Target, a DsrE/DsrF-like family protein from Eubacteriales: MNVNVVFHIDESAKWELVLRNASHLIQMVDTPDSDIRIVANSEAVRELVPQSAGSALPMMQKLAEQGVHFAACNNSLNSFGIRPQELVPFAEVVPAGVLELALRQREGYAYLKP

Starting minibinder, 75 residues: NSEERRERRRKALRLVMAYRKKVVEKLETESVEDILRSFEEDFREFARERGISERVEEEAYEIVLNWILALYANQ

Modelled complex:
């Protein structure tokens, strides 16, 4: 089954829910043609920094290794004073989270904001 | 197969981590502009020295490039 999904998270409290949904989805669509992405905006980018990350980081690492893409909005990084050196290595910086979201939806990705 | 794809992904992320450490060390003596200017050749050589496949290199390349571009934009 081929599914392209972009999850949008902009609240730190939502990470557990988003990761659980992404985990269920990746287990159901384990194919090379599916693309599962999580775009973090606003305060949610803080959880991609090991020193400020909560208990969700091990699950993020596991999902990243399974092929889930974690995008960090650079505008949000700047707003929170987060240097790129502070990011986990699996975080993929994008110039603007809203642009990433728009481009994926233009490509037919399902947009999910749990 | 999906396990082969996951292993390539793991290798790509390890390459990203290793090269980021090299960049952080280079920043002690080089500008972000100089690092970015030489990035493609330097990264390709870095991957070649480690026996990294072209597929793994390509995946890691974009992650590192965008990370360096963020360094440039945020300085």
């Amino acid at each position: 089954m081929n599914v392209n999904v972009v999850f949008h998270i902009d609240e730190s409290a939502k990470w557990e829910l988003v990761l659980r949904n992404a985990s269920h989805l990746i287990q159901m669509v384990d194919t090379p043609d599916s693309d599962i992405r999580i775009v973090a905006n606003s305060e949610a980018v803080r959880e991609l920094v090991p020193q400020s990350a909560g208990s969700a980081l091990p699950m993020m690492q596991k999902l990243a290794e399974q092929g889930v893409h974690f995008a960090a909005c650079n505008n949000s990084l700047n707003s929170f004073g987060i240097r790129p050196q502070e990011l986990v290595p699996f975080a993929e910086v994008v110039p603007a989270g809203v642009l990433e979201l728009a481009l994926r939806q233009r490509e037919g990705y399902a947009y999910l904001k749990p | 197969n999906s396990e082969e794809r996951r292993e390539r992904r793991r290798k790509a992320l390890r390459l990203v981590m290793a090269y980021r450490k090299k960049v952080v060390e280079k920043l002690e003596t080089e500008s972000v502009e100089d690092i970015l200017r030489s990035f493609e050749e330097d990264f390709r050589e870095f991957a070649r020295e480690r026996g990294i496949s072209e597929r793994v290199e390509e995946e890691a390349y974009e992650i590192v490039l965008n990370w360096i571009l963020a360094l440039y934009a945020n300085q």

The binder's first helix runs past target Pro32, the Ala64 to Val68 stretch, Pro89 and Phe90. Its third helix meets target Asn74, Asn78, Pro84, Gln85, Glu92 and Val93. Every swap is made in the binder. Nothing here is measured: structures and outcomes alike are computed predictions.

## Leu71Ile

Problem: Binder Leu71 rests against target Pro84 and Gln85. Does Leu71Ile, which only moves a branch, matter?

Solution: The variant ranks better and becomes the current lead. Its partners are unchanged, so the contacts do not explain the gain, though branching nearer the backbone may fit this surface more closely.

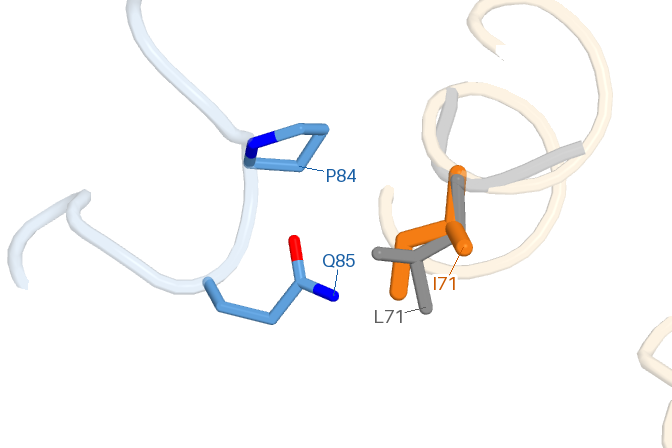
Leu71Ile, with the old side chain gray, the new one orange, and target Pro84 and Gln85 blue. These views use one predicted model apiece and draw its polar contacts as dashes; the text goes by what most predictions agree on, which may be fewer bonds.

## Asn74Ser

Problem: What does Asn74Ser do at the end of the binder's third helix?

Solution: It underperforms the current lead in silico. The binder's asparagine hydrogen-bonds to target Asn74 and Asn78, whereas serine keeps no lasting contact, probably because it is too short. Asparagine stays.

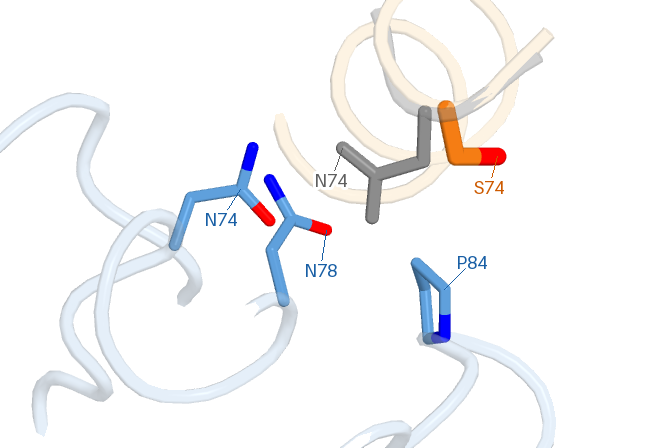
Asn74Ser beside target Asn74, Asn78 and Pro84.

## Arg5Lys+Ala73Asp

Problem: How does Arg5Lys+Ala73Asp fare, with swaps at opposite ends of the chain?

Solution: It ranks better, and both swaps carry forward. Lys5 keeps arginine's contact with target Pro32 and adds hydrogen bonds to the backbone of Thr31 and Ser34. Asp73 hydrogen-bonds to target Asn74, which alanine only grazed, and binder Ser2 now meets Pro32. Either swap could be responsible.

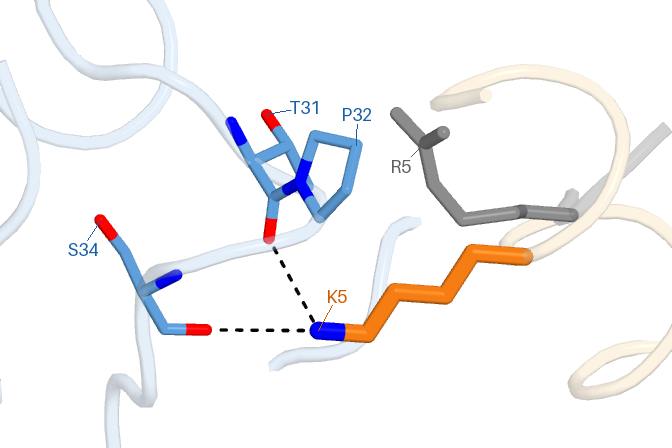
Arg5Lys beside target Thr31, Pro32 and Ser34.

## Arg9Leu+Trp67Met

Problem: What happens when Arg9Leu+Trp67Met puts smaller, nonpolar side chains on both contacting helices?

Solution: The variant ranks far worse and cannot be placed reliably on the target. In the current lead, Arg9 hydrogen-bonds to the backbone of target Ala64 and Val68 and forms a salt bridge with Glu92. Binder Trp67 covers target Pro84 and Gln85 and bonds to the Pro84 backbone. Neither new side chain can donate such bonds, a plausible cause.

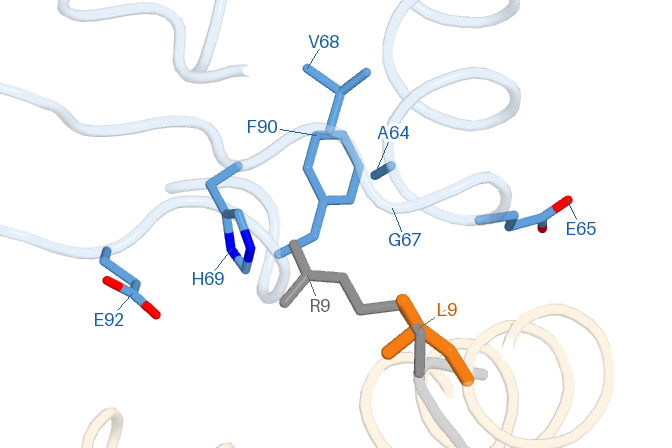
Arg9Leu with target residues including Ala64, Val68 and Glu92.

## Met17Ala+Arg20Gln

Problem: Met17Ala+Arg20Gln shortens two side chains on the first helix. What follows?

Solution: This pair outperforms the current lead in silico and replaces it. Ala17 still touches target Pro89, and Gln20 settles against that proline, giving up arginine's hydrogen bonds to the Leu87 and Val88 backbone. Elsewhere, binder Asn74 replaces Asp73 in bonding to target Asn74, and Lys5 loses its bond to target Thr31. Less bulk may suit the Pro89 loop, but neither swap is isolated.

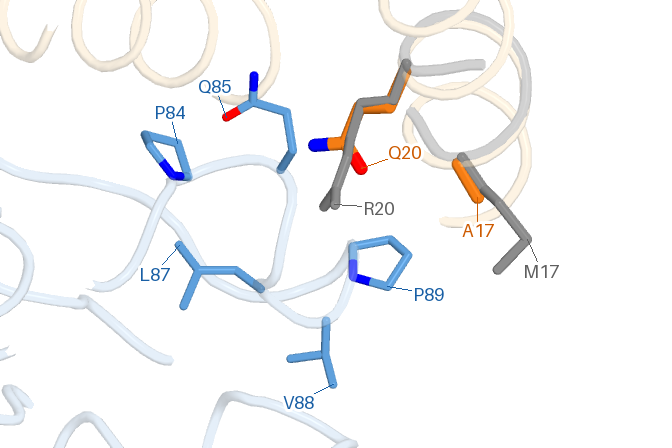
Met17Ala+Arg20Gln near target Leu87, Val88 and Pro89.

## Arg9Ala+Ile71Leu

Problem: Where does Arg9Ala+Ile71Leu land, trimming one side chain and restoring another?

Solution: It ranks far worse, and the binder sits differently. Ala9 meets target Met28 instead of arginine's partners, while Leu71 has no stable contact. Leucine occupied the usual site in the starting design, so losing Arg9 is the likelier cause of the shift.

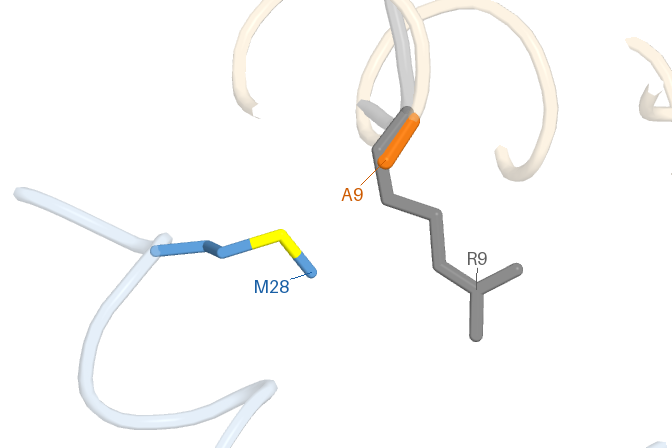
Arg9Ala near target Met28, with the old binder laid onto the new pose.

## Arg9His+Asn66Gly

Problem: Arg9His+Asn66Gly offers a polar ring at position 9. How does it compare?

Solution: It underperforms in silico. His9 lies against target Gly67 and His69 without arginine's backbone bonds or salt bridge, and binder Val16 and Gln20 leave target Pro89. New hydrogen bonds from binder Lys5, Arg10 and Asp73 apparently do not compensate. Position 66 only skims target Val93 either way, though glycine might loosen the helix.

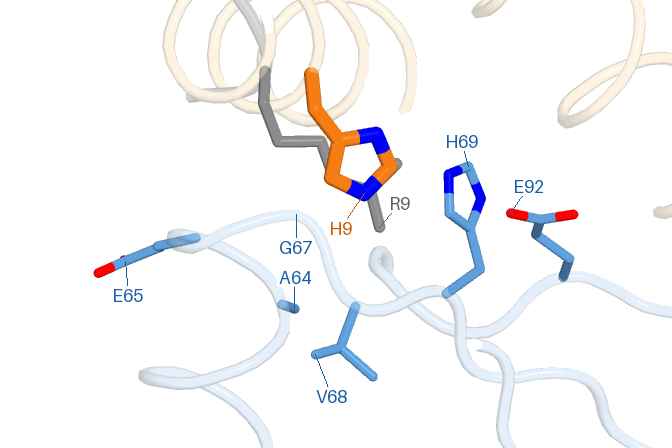
Arg9His with target residues including Gly67, His69 and Glu92.

## Leu13Met

Problem: Leu13Met exchanges one hydrophobic side chain for another of similar size. Does the ranking move?

Solution: Yes, the variant ranks far worse. Leu13 spans target Ala64, Glu65 and Phe90, while methionine retains only Phe90. Binder Arg9 also loses its contact with target Glu65 and its bond to the Val68 backbone. Branched leucine may both fill this patch and steady the arginine one turn away.

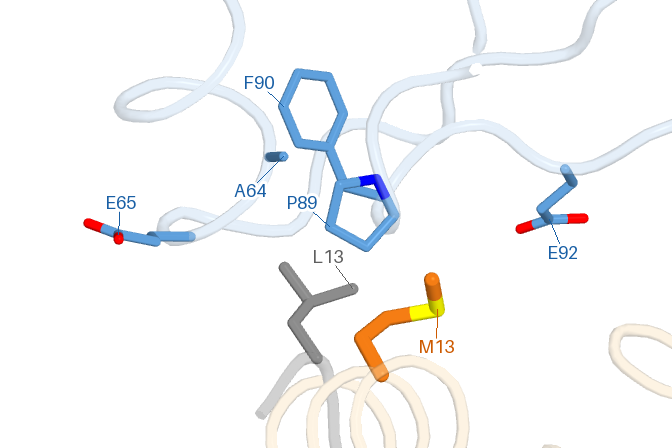
Leu13Met near target Ala64, Glu65 and Phe90.

## Arg9Ala+Ile71Val

Problem: What about Arg9Ala+Ile71Val, which keeps a branch near the backbone at position 71?

Solution: It underperforms by a wide margin in silico, with no dependable placement. Alanine cannot reproduce arginine's bonds, and valine offers less surface to target Pro84 and Gln85. Earlier variants cast suspicion on position 9, although valine may contribute.

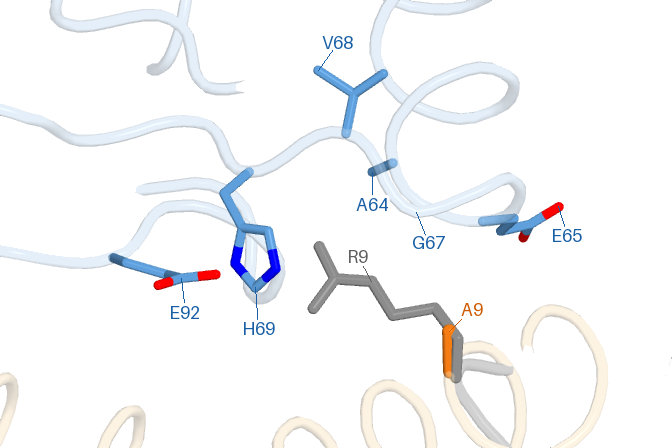
Arg9Ala near target Ala64, Val68 and Glu92, with the variant laid onto the earlier pose.

## Ile63Tyr

Problem: Binder Ile63 leans on target Glu92. What does Ile63Tyr, with its ring and hydroxyl, bring?

Solution: The design ranks worse. Tyrosine hydrogen-bonds to the backbone of target Pro89, Phe90 and Ala91, but binder Arg9 loses its salt bridge with Glu92. Binder Asp73 also gains bonds to the target asparagines, while binder Asn74 loses its bond to target Asn74. The new contacts may be worth less than those they disturb.

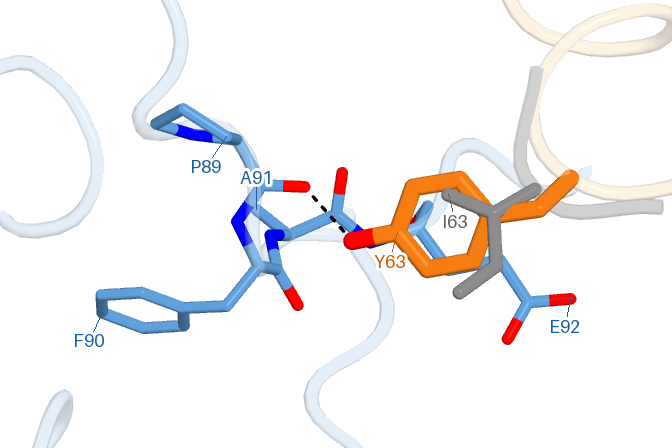
Ile63Tyr beside target Pro89, Phe90, Ala91 and Glu92.

## Ile71Ala

Problem: How does the design respond when Ile71Ala leaves just a methyl group?

Solution: It underperforms the current lead in silico. Alanine scarcely reaches target Pro84 and Gln85, where isoleucine sits snugly. Binder Asp73 gains a hydrogen bond to target Asn74, but the lost nonpolar contact seems to matter more.

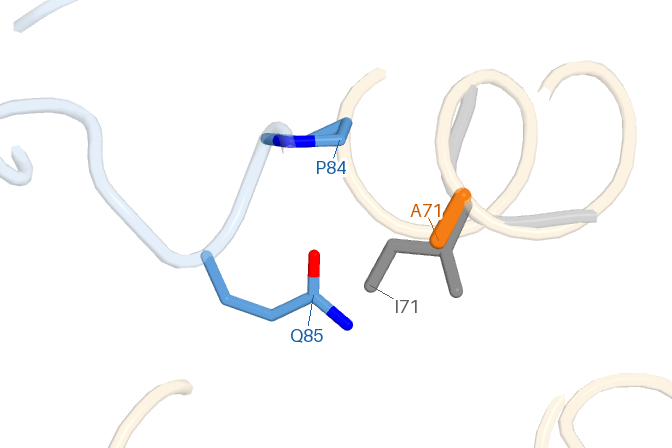
Ile71Ala beside target Pro84 and Gln85.

## Lys5Arg+Ala17Met

Problem: Lys5Arg+Ala17Met brings back two starting residues. What is the effect in this setting?

Solution: The pair ranks worse. Arg5 touches target Pro32 without lysine's current hydrogen bond to that residue's backbone. Met17 meets target Pro89, but Gln20 no longer does, and the bond between binder Asn74 and target Asn74 disappears. This variant alone cannot apportion the loss.

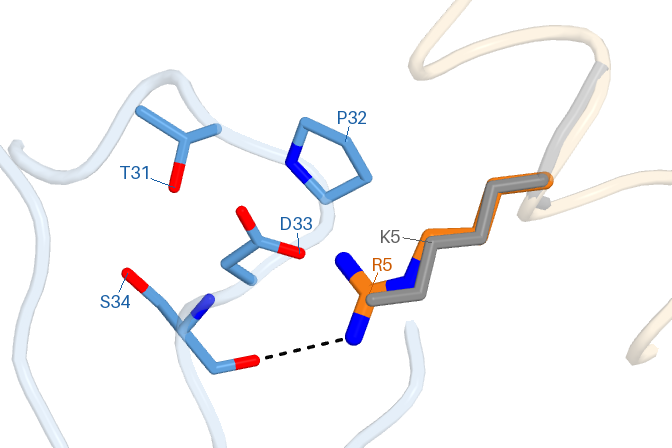
Lys5Arg beside target Thr31, Pro32, Asp33 and Ser34.

## Arg6Glu+Arg9Pro

Problem: What comes of replacing two first-helix arginines through Arg6Glu+Arg9Pro?

Solution: The variant ranks far worse, and no trustworthy arrangement emerges. Glutamate reverses the charge of a residue that touched target Gln66, near acidic Glu65. Proline removes the bonding groups of Arg9 and may distort the helix. Either could be damaging.

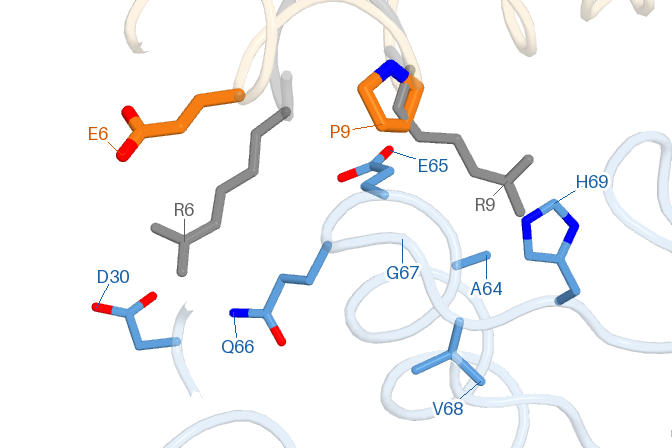
Arg6Glu+Arg9Pro near target Ala64, Glu65 and Gln66, with the variant laid onto the earlier pose.

## Val24Phe+Ala70Gly

Problem: Val24Phe+Ala70Gly adds bulk on one helix and removes it from another. How does that balance out?

Solution: It underperforms heavily in silico, leaving the binder's position uncertain. In the current lead, Val24 touches target Gln85, and Ala70 nestles against target Pro84 and Val93. Phenylalanine may crowd the site, while glycine removes a methyl group and may weaken the helix.

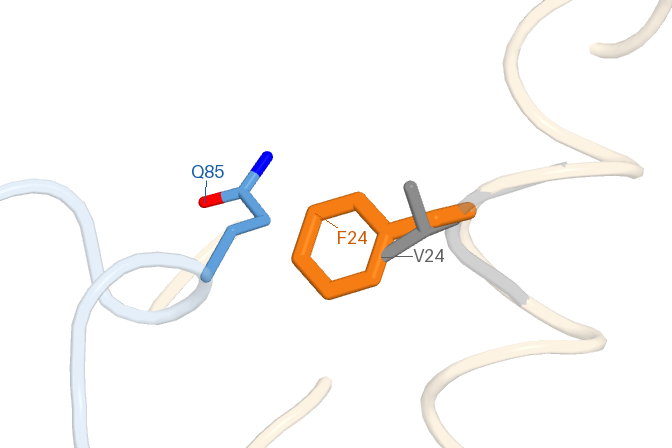
Val24Phe near target Gln85, with the variant laid onto the earlier pose.

## Lys5Arg

Problem: What does Lys5Arg do by itself?

Solution: It ranks about the same, so Lys5 stays. Arginine keeps the contact with target Pro32 and loses the backbone hydrogen bond at little apparent cost. This points to Ala17Met as the likelier liability in Lys5Arg+Ala17Met.

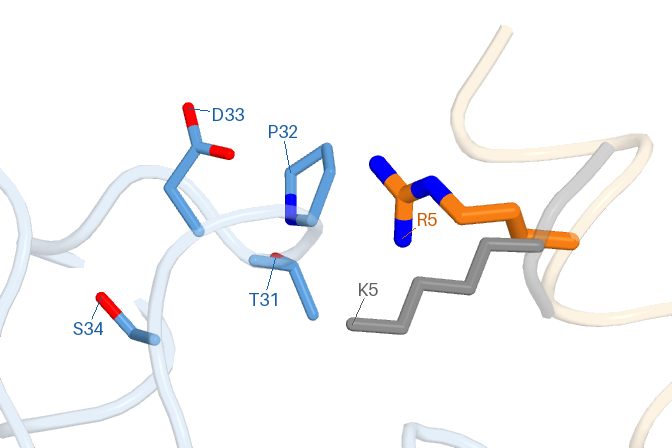
Lys5Arg alongside target residues Thr31 to Ser34.

## Arg10His+Leu13Phe

Problem: Arg10His+Leu13Phe places two rings near target Glu65. What do you expect?

Solution: The variant ranks roughly level with the current lead and is not kept. Phe13 retains leucine's partners, unlike methionine. His10 hydrogen-bonds to target Glu65, and binder Arg6 gains a salt bridge there. Against that, Arg9 loses its bridge to target Glu92, binder Glu62 approaches that like charge, Lys5 loses its backbone bond, and Gln20 leaves target Pro89. Gains and losses plausibly cancel.

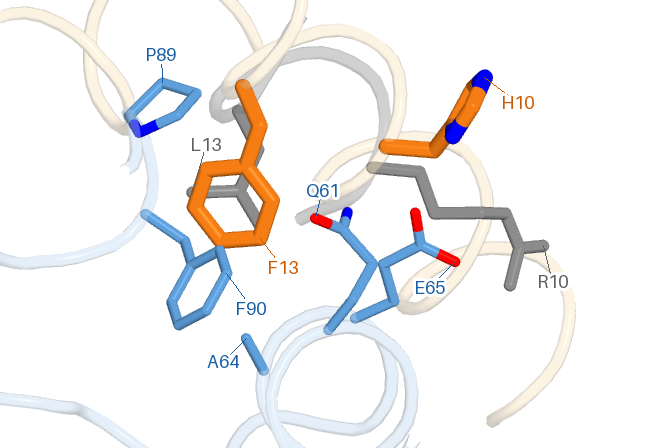
Arg10His+Leu13Phe near target Ala64, Glu65 and Phe90.

## Ala17Arg+Ile71Leu

Problem: How does Ala17Arg+Ile71Leu fare, with a long, charged side chain beside target Pro89?

Solution: It ranks worse. Both positions keep their partners, but Gln20 leaves target Pro89, as it did when Met17 returned. Binder Asp73 gains bonds to the target asparagines, while binder Asn74 loses its bond to target Asn74. Crowding at 17 may hurt, and leucine undoes an earlier gain, so both swaps could contribute.

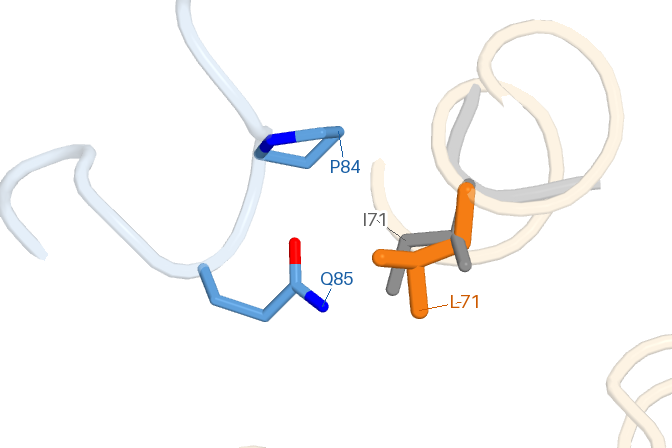
Ile71Leu beside target Pro84 and Gln85.

## The final design

The best design carries Arg5Lys+Met17Ala+Arg20Gln+Leu71Ile+Ala73Asp. It ranks far better than the start, and its interface is predicted with confidence.

Final sequence: NSEEKRERRRKALRLVAAYQKKVVEKLETESVEDILRSFEEDFREFARERGISERVEEEAYEIVLNWILAIYDNQ

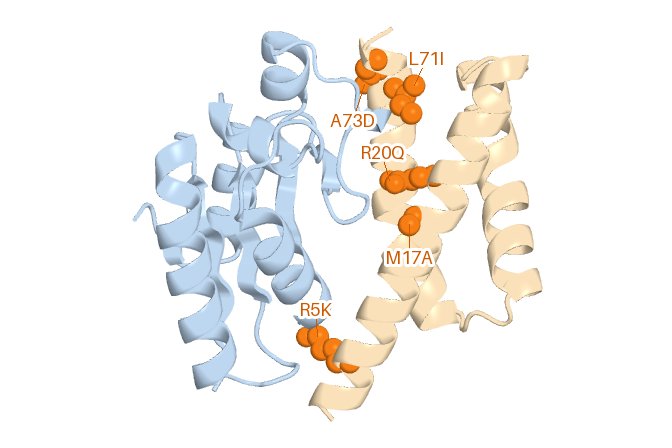
The final complex, with the target pale blue, the binder pale orange, and side chains that differ from the start as orange spheres.

## What this target wants

On the binder's first helix, the predictions favor Arg9, reaching the backbone of target Ala64 and Val68 and the charge of Glu92. Every variant replacing it ranks worse or far worse, although each carries a second swap. Position 13 suits a hydrophobic side chain spanning target Ala64, Glu65 and Phe90: leucine, or possibly phenylalanine, but not methionine. Beside target Pro89, small Ala17 paired with Gln20 is favored, while position 5 accepts lysine or arginine.

On the third helix, the predictions favor Ile71 over leucine or alanine against target Pro84 and Gln85, and Asn74 over serine for reaching the target asparagines. Binder Trp67 and Ala70 look worth keeping around target Pro84, though neither is tested alone. Tyrosine at 63 is disfavored despite its added hydrogen bonds. On the weaker evidence of paired swaps, so are bulk at 17 or 24 and glycine or proline within the contacting helices.